# Tuning a nanobody against a FAS1 domain-containing protein

The target, a FAS1 domain-containing protein: MRKTFLATVVSAWMALGGTAMADNIVETAQEAGTFETLLAAAQAAGLADALATGENLTVFAPTDDAFAALPDGTVEDLLQPENRDQLAAILSYHVLPRVLTSNQLPGREIHIRTIRESGDRLLAISKDAHTGAVVVDGANVVAADVMADNGVIHVIDAVMLPSD

The starting nanobody: QVQLQESGGGLVQPGGSLRLSCAASGFTFSLYLMYWVRQAPEKGLEWVSTIFSSSKTTYYKDSVKGRFTVSRDNAKNTLYLQMNSLKPEDAAQYYCARPNTHPSSSDRFYYRGQGTQVTVSS

Co-folded model of the target and the binder:
Amino acid sequence: MRKTFLATVVSAWMALGGTAMADNIVETAQEAGTFETLLAAAQAAGLADALATGENLTVFAPTDDAFAALPDGTVEDLLQPENRDQLAAILSYHVLPRVLTSNQLPGREIHIRTIRESGDRLLAISKDAHTGAVVVDGANVVAADVMADNGVIHVIDAVMLPSD
Amino acid sequence: QVQLQESGGGLVQPGGSLRLSCAASGFTFSLYLMYWVRQAPEKGLEWVSTIFSSSKTTYYKDSVKGRFTVSRDNAKNTLYLQMNSLKPEDAAQYYCARPNTHPSSSDRFYYRGQGTQVTVSS
């Protein structure tokens, strides 16, 4: 008898996104109910329309818990209107101008260009060849391949901060 | 066509209270975070408060924390600002604002109404 227990929480995320054929990325994230901070930040940064209407996007979407793990006051500071450009730079670092599903990742680290306009624009993405676990810029992908009509969402457990 | 209309301003003595209202139309109000901003003479627009679409998360400028409370009623498409313990430095034209979600716009508060005047007599 095996005594090892594995916690599997990933499937709940995928079930919530199952209506994505008609829904864009923003609508898909709204229906999931765990991305309120991301969606508010996208509105404040002036990126919400691009995410709703852009073509062939990949979004690495931090959960509300991922934002809550930032130091106290960080989200409040970034959301101040004078910090809109900084917020946009951080959020655009989470978006690829192509559809990239987990099946398309090789079993080695790759660097992929984001839509961020300047500075550190590249994400380091790796997939473990044995487990299939995906890490992007140090954040774990906790639910992959949540499909929307204009792209794909990968749910991550940390906010990715550019190093420039 | 986004429309925002502020009301509830007036003249108040220091320490007094006012409640501002903002009626919204022309967009799905319940999906947007909202701002309160103000403009004093010889100053630019100053951010005062943010409220998320769900009403669960609010943020305030440090100088108004504990005195001002932002709220919203999504069923009535209405945003509120309860202002208590008013000070002369709070005197300003107050606007509600919706975020500009277009990528190329430089005016963060483009979507705002005509404003409502708050005057605090010394």

The site is a mostly helical surface formed by two stretches of the target. One runs from about Gln30 to Asp49, the other from Val75 to Asp85. Together they offer nonpolar residues such as Ala40, Leu79 and Pro81, the polar Gln43, and charged residues including Glu36, Asp49, Glu76 and Arg84.

Every structure and binding outcome here is a computed prediction, and none comes from an experiment. Residues are numbered sequentially along each chain, without an antibody numbering scheme, and CDR1, CDR2 and CDR3 are the nanobody's variable loops. Each mutant is built on and compared with the best design so far, called the reference, which is initially the starting nanobody.

1. Q: What happens with tryptophan in place of Phe52 and asparagine in place of Ser54? In the nanobody's CDR2, Phe52 rests against the target's Glu36, Ala40 and Leu79, while Ser54 hydrogen-bonds to Glu36 through both backbone and side chain. A: The mutant is a far poorer predicted binder. It has no reliable placement on the target, so there are no new contacts to read. The larger indole ring may not fit where phenylalanine does, though either swap could be responsible.

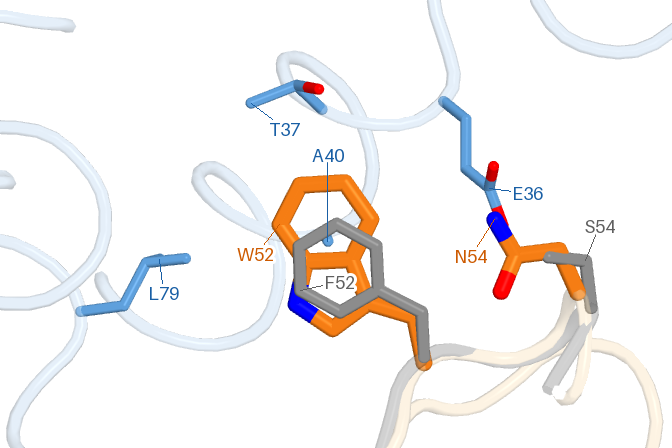
Tryptophan in place of Phe52 and asparagine in place of Ser54 are overlaid on the reference pose, with old side chains gray, new ones orange, and the target's Glu36, Thr37, Ala40 and Leu79 blue. In every panel, a dashed line is a polar contact in that particular model; only those that persist from model to model count as bonds in the text.

2. Q: How about lysine in place of Ser54 and tyrosine in place of His102? Ser54 bonds to the target's Glu36, and His102, in CDR3, only grazes the target's Gly46, Asp49 and Arg84. A: The pair is predicted to diminish binding sharply, and no clear binding mode emerges. Lysine might seem a natural partner for glutamate, but its long chain may be unable to copy serine's close approach. The bulkier tyrosine could also contribute.

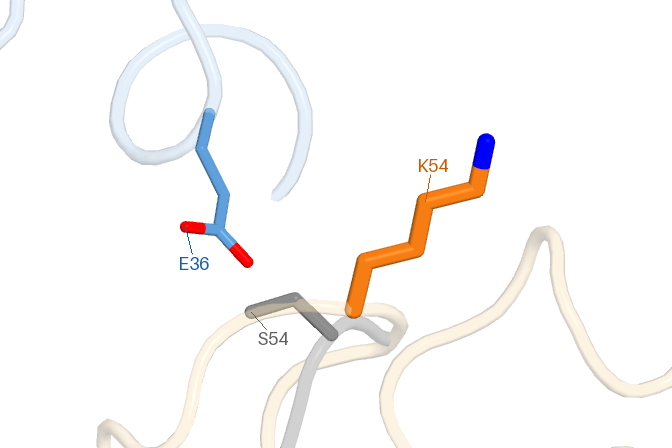
Lysine in place of Ser54 is overlaid on the reference pose beside the target's Glu36.

3. Q: What do glutamine in place of Pro99 and glutamate in place of Arg108 do in CDR3? Pro99 lies against the target's Gln43. Arg108 contacts the target's Pro81 and Arg84 and hydrogen-bonds to the Pro81 backbone. A: The modelled interaction gets much weaker, leaving the nanobody's position uncertain. Removing proline may loosen the loop, and the charge reversal may put an acid uncomfortably near the target's Glu82.

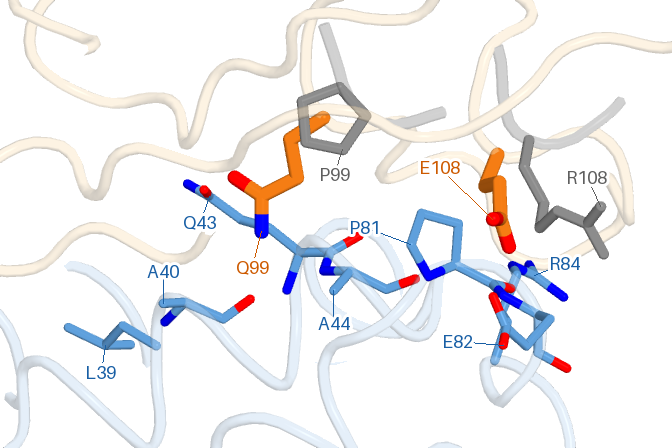
Glutamine in place of Pro99 and glutamate in place of Arg108 appear on the reference pose with the target's Gln43, Pro81, Glu82 and Arg84.

4. Q: What comes of glycine in place of Ser55 and asparagine in place of His102? Ser55, in CDR2, has no lasting contact with the target, and His102 skims the target's Gly46, Asp49 and Arg84. A: This mutant is a better predicted binder and becomes the reference. Gly55 just reaches the target's Glu36, and Asn102 keeps the same light contacts. The gains lie elsewhere: the nanobody's Leu31, Tyr32 and Phe52 now meet the target's Gln30, Gln43 and Thr37, respectively. Glycine's backbone freedom may help CDR2 settle, but the two swaps' effects cannot be separated.

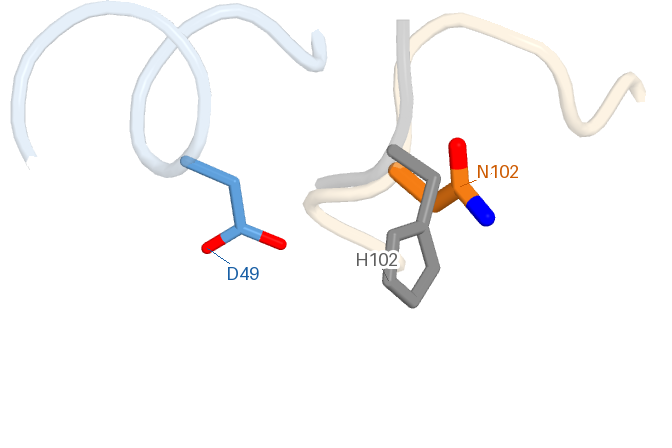
Asparagine in place of His102 is shown with the target's Asp49.

5. Q: And glutamate in place of Tyr59, with glutamine in place of Asn102? Tyr59, in CDR2, leans on the target's Glu76 and Leu79, while Asn102 brushes the target's Gly46, Asp49 and Arg84. A: The mutant scores far below the reference, with no dependable structure for the complex. A plausible cause is the loss of an aromatic cover for Leu79, combined with a new negative charge beside Glu76.

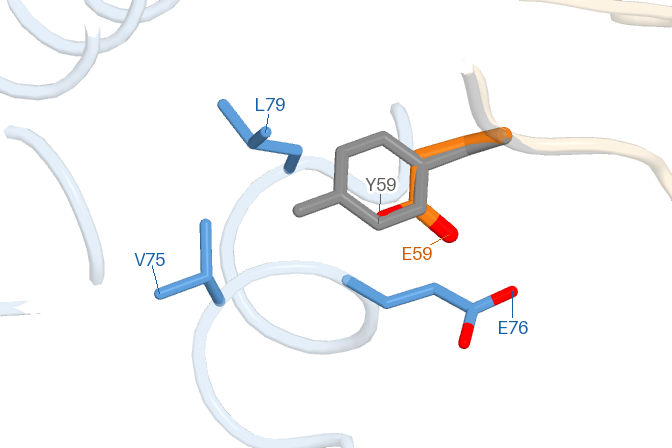
Glutamate in place of Tyr59 is laid onto the reference pose with the target's Val75, Glu76 and Leu79.

6. Q: What follows from glutamate in place of Asn102 and glycine in place of Arg108? Asn102 makes only glancing contacts, whereas Arg108 bonds to the backbone of the target's Pro81 and touches both Pro81 and Arg84. A: The modelled interaction gets stronger, and both swaps join Gly55 in the new reference. Glu102 sits against the target's Asp49 despite their like charges, and Gly108 makes no persistent contact. The nanobody's Tyr35 gains a hydrogen bond to the target's Leu79 backbone and contact with Pro81, while its framework Trp47 reaches the target's Glu76. In exchange, the nanobody's Leu31, Ser53 and Phe109 give up interactions with Gln30, Glu36 and Pro81, respectively. Contacts at the swapped positions do not explain the gain; perhaps a more flexible CDR3 lets the nanobody seat differently.

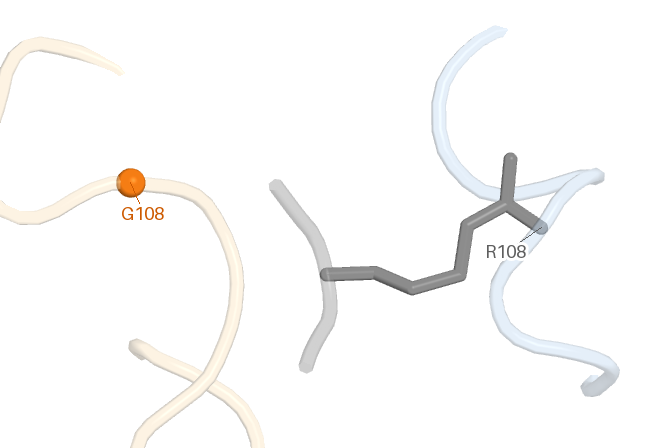
Glycine in place of Arg108 is shown with the earlier nanobody laid onto the mutant's pose and no target residue near enough to draw.

7. Q: How does CDR1 take lysine in place of Tyr32 and isoleucine in place of Leu33? Tyr32 lies along the target's Gln43. Leu33 covers the target's Ala40, and its backbone hydrogen-bonds to Gln43. A: Predicted binding falls steeply, and the mutant finds no convincing orientation. Lysine lacks tyrosine's flat face, and isoleucine branches closer to the backbone than leucine, so either could disturb the fit around Gln43.

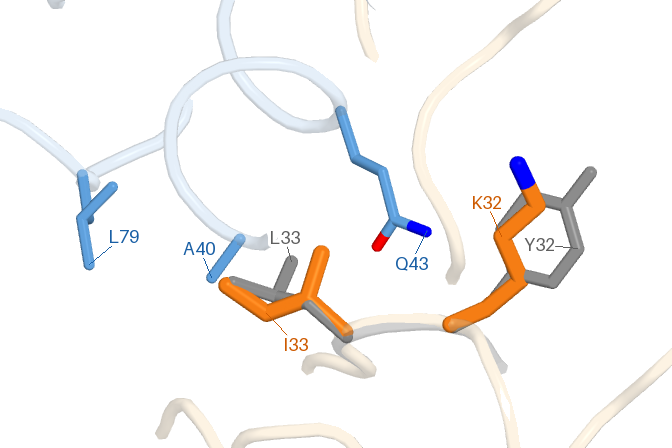
Lysine in place of Tyr32 and isoleucine in place of Leu33 are overlaid on the reference pose with the target's Ala40, Gln43 and Leu79.

8. Q: What about glutamate in place of Tyr35 and arginine in place of Ser53? Tyr35, in CDR1, bonds to the target's Leu79 backbone and rests on Pro81. Ser53, in CDR2, has only faint contact with the target's Glu36. A: This is a much poorer predicted binder, whose contacts cannot be assigned with confidence. Charged glutamate offers neither a ring for the proline nor a donor for a backbone carbonyl, and arginine may crowd CDR2.

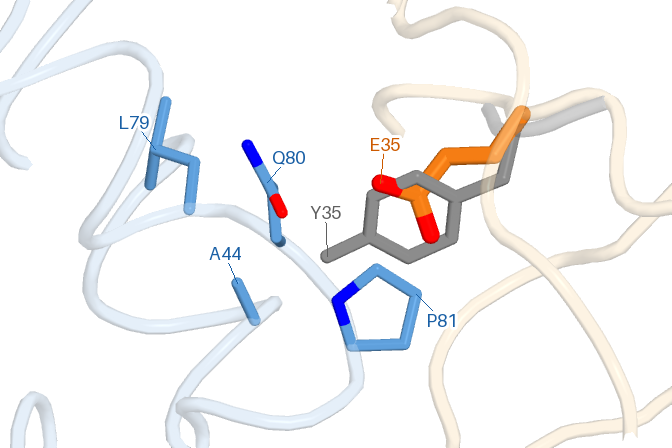
Glutamate in place of Tyr35 appears on the reference pose with the target's Ala44, Leu79, Gln80 and Pro81.

9. Q: What is the effect of proline in place of Ser53 and tyrosine in place of Phe109? Ser53 grazes the target's Glu36. Phe109, in CDR3, lies against the target's Arg84 and bonds to it through its own backbone. A: The mutant scores about level with the reference, so neither swap is kept. Pro53 lightly touches the target's Glu36 and Ala40. Tyr109 preserves the Arg84 interactions and adds contact and a hydrogen bond with the target's Asp85. That bond may do little more than replace one to water, or the swaps may offset each other.

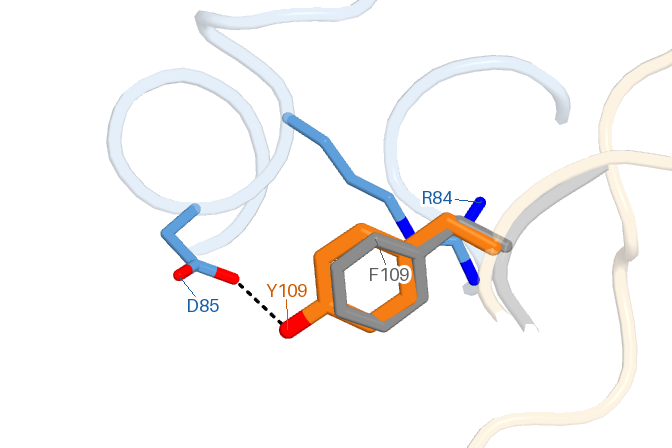
Tyrosine in place of Phe109 is shown with the target's Arg84 and Asp85.

10. Q: How does the nanobody fare with arginine in place of Leu33 and serine in place of Tyr35? Leu33 engages the target's Ala40 and Gln43, and Tyr35 the target's Leu79 and Pro81. A: The swaps are predicted to diminish binding greatly, and no trustworthy arrangement results. Arginine probably brings a charge onto a nonpolar patch, while serine looks too short to reach tyrosine's partners.

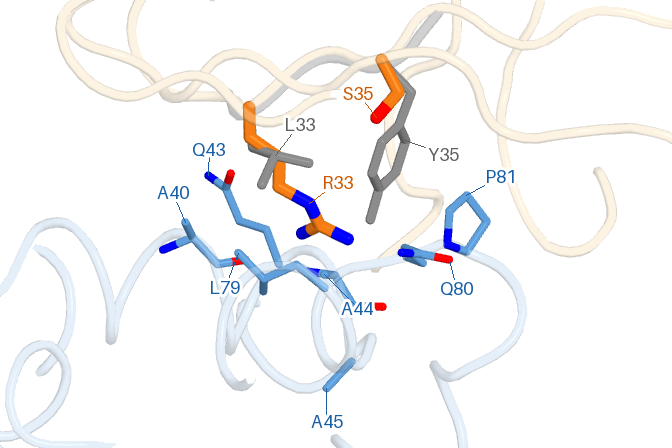
Arginine in place of Leu33 and serine in place of Tyr35 are laid onto the reference pose with the target's Ala40, Gln43, Leu79 and Pro81.

11. Q: What changes with isoleucine in place of Tyr59 and histidine in place of Thr101? Tyr59 now spans the target's Val75, Glu76 and Leu79. Thr101, in CDR3, nestles against the target's Gln43 and Ala48 and bonds to Asp49 by side chain and backbone. A: The modelled interaction gets far weaker. Ile59 retains only Glu76, His101 merely touches Asp49 without the hydrogen bonds, and the nanobody's Trp47 loses Glu76. Isoleucine seems to lack the ring's reach, and histidine seems unable to mimic threonine's compact fit.

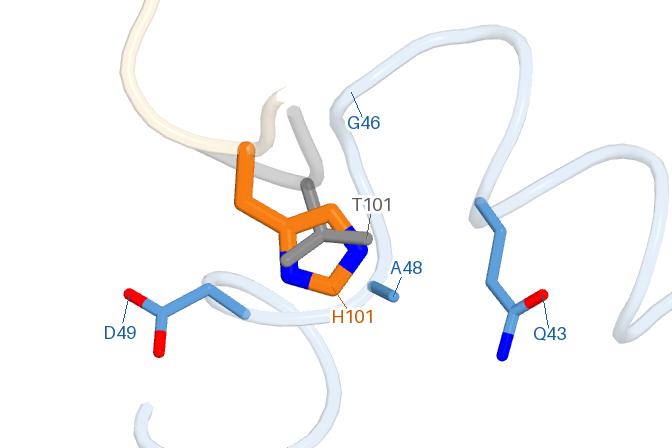
Histidine in place of Thr101 is shown with the target's Gln43, Gly46, Ala48 and Asp49.

12. Q: What do asparagine in place of Leu33 and histidine in place of Ser53 bring? Leu33 sits on the target's Ala40 and bonds to Gln43, while Ser53 skims the target's Glu36. A: The mutant scores far below the reference and has no well-defined position on the target. Asparagine is close to leucine in size but polar, which likely suits the Ala40 surface poorly. Histidine's extra bulk may add to the cost.

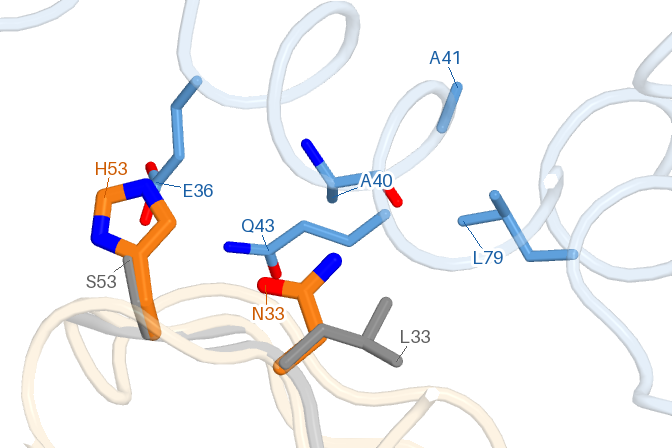
Asparagine in place of Leu33 and histidine in place of Ser53 appear on the reference pose with the target's Glu36, Ala40, Gln43 and Leu79.

13. Q: What about phenylalanine in place of Leu33 and asparagine in place of Phe109? Leu33 meets the target's Ala40 and Gln43, and Phe109 the target's Arg84. A: The result is a far poorer predicted binder. Both new residues keep the old partners, and Phe33 even adds the target's Ala44. However, the nanobody's Pro99 loses Ala44, and its Tyr110 loses a hydrogen bond to the target's Pro81 backbone. The new ring may nudge CDR3 aside, or the loop may miss the support of Phe109.

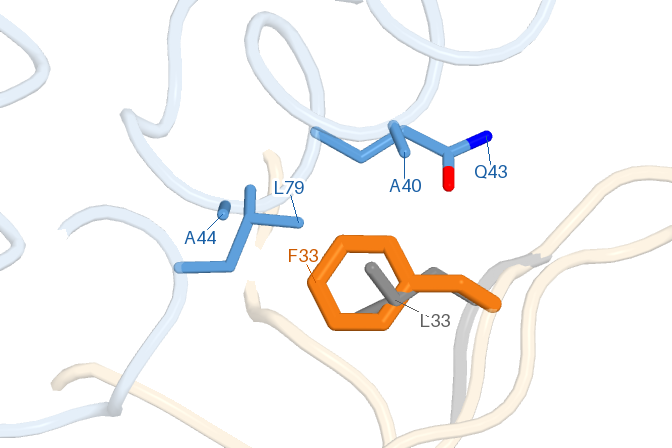
Phenylalanine in place of Leu33 is shown with the target's Ala40, Gln43, Ala44 and Leu79.

14. Q: How do phenylalanine in place of Tyr32 and tyrosine in place of Leu33 compare with the reference? Both original residues engage the target's Gln43, and Leu33 also covers Ala40. A: Modelled binding is much weaker, and the geometry of the complex is left unresolved. Position 32 loses only a hydroxyl, so crowding by Tyr33 is the likelier cause, although neither swap is tested alone.

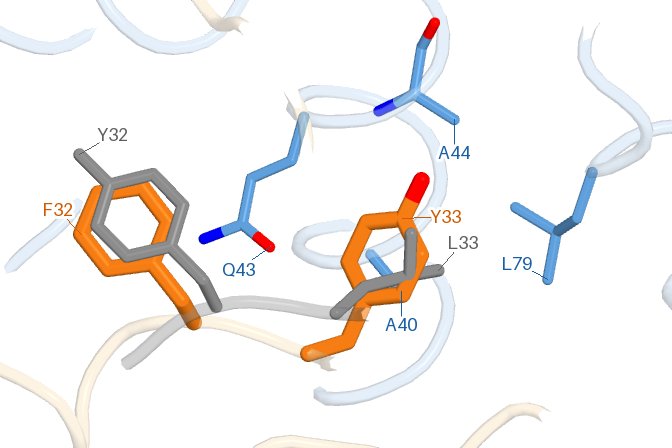
Phenylalanine in place of Tyr32 and tyrosine in place of Leu33 are shown with the target's Ala40, Gln43, Ala44 and Leu79.

15. Q: What happens with asparagine in place of both Leu31 and Ser54? The Leu31 backbone, in CDR1, hydrogen-bonds to the target's Gln43, and the Ser54 side chain to the target's Glu36. A: The pair is predicted to diminish binding, and the reference stands. Both hydrogen bonds survive with the new residues, so the contacts do not account for the decline.

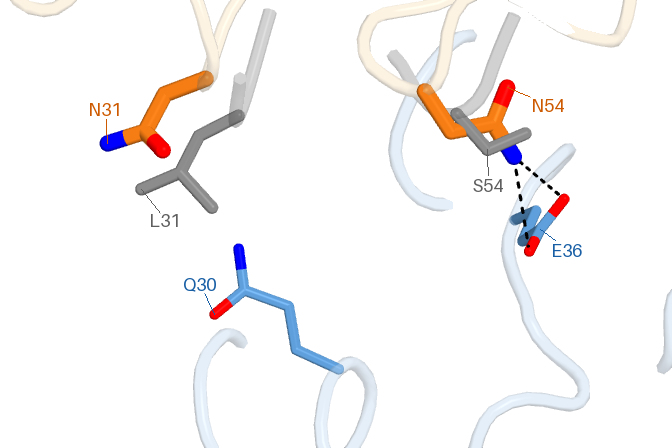
Asparagines in place of Leu31 and Ser54 are shown with the target's Gln30 and Glu36.

The best design overall is mutant 6: QVQLQESGGGLVQPGGSLRLSCAASGFTFSLYLMYWVRQAPEKGLEWVSTIFSSGKTTYYKDSVKGRFTVSRDNAKNTLYLQMNSLKPEDAAQYYCARPNTEPSSSDGFYYRGQGTQVTVSS

Relative to the start, it has glycine in place of Ser55, glutamate in place of His102 and glycine in place of Arg108. It is a far better predicted binder than the starting nanobody, and its interface is modelled with confidence.

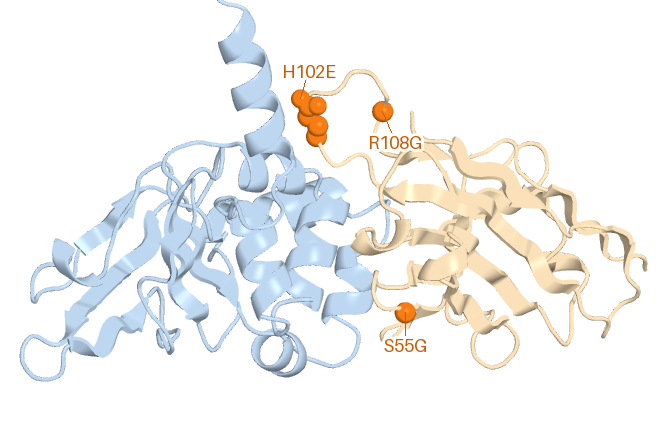
The whole final complex is shown with the target pale blue, the nanobody pale orange, and side chains that differ from the start as orange spheres.

What does this target want from a binder? Because the swaps come in pairs, lessons about single positions are inferences. The predictions favor a nonpolar and aromatic core on the nanobody: Leu33 and Phe52 over the target's Ala40, Phe52 and Tyr59 against its Leu79, and Tyr35 and Trp47 against its Pro81. Position 33 appears to need leucine's particular shape, since mutants carrying isoleucine, arginine, asparagine, phenylalanine or tyrosine there all score far below the reference.

Around that core, the predictions favor small hydroxyl side chains facing the target's acids, with Ser54 at Glu36 and Thr101 at Asp49. The nanobody's Tyr32, Pro99 and CDR1 backbone hold the target's Gln43, its Phe109 and Tyr110 meet Arg84 and Pro81, and its Lys65 forms a salt bridge with Glu76.

The predicted gains come from positions 55, 102 and 108, at the edge of the interface, and each includes a new glycine. The predictions argue against enlarging the core side chains, putting charges among them, or trading Tyr35 and Tyr59 for smaller residues. They favor keeping that core intact and judging each swap by the whole interface, since an added contact alone need not improve modelled binding.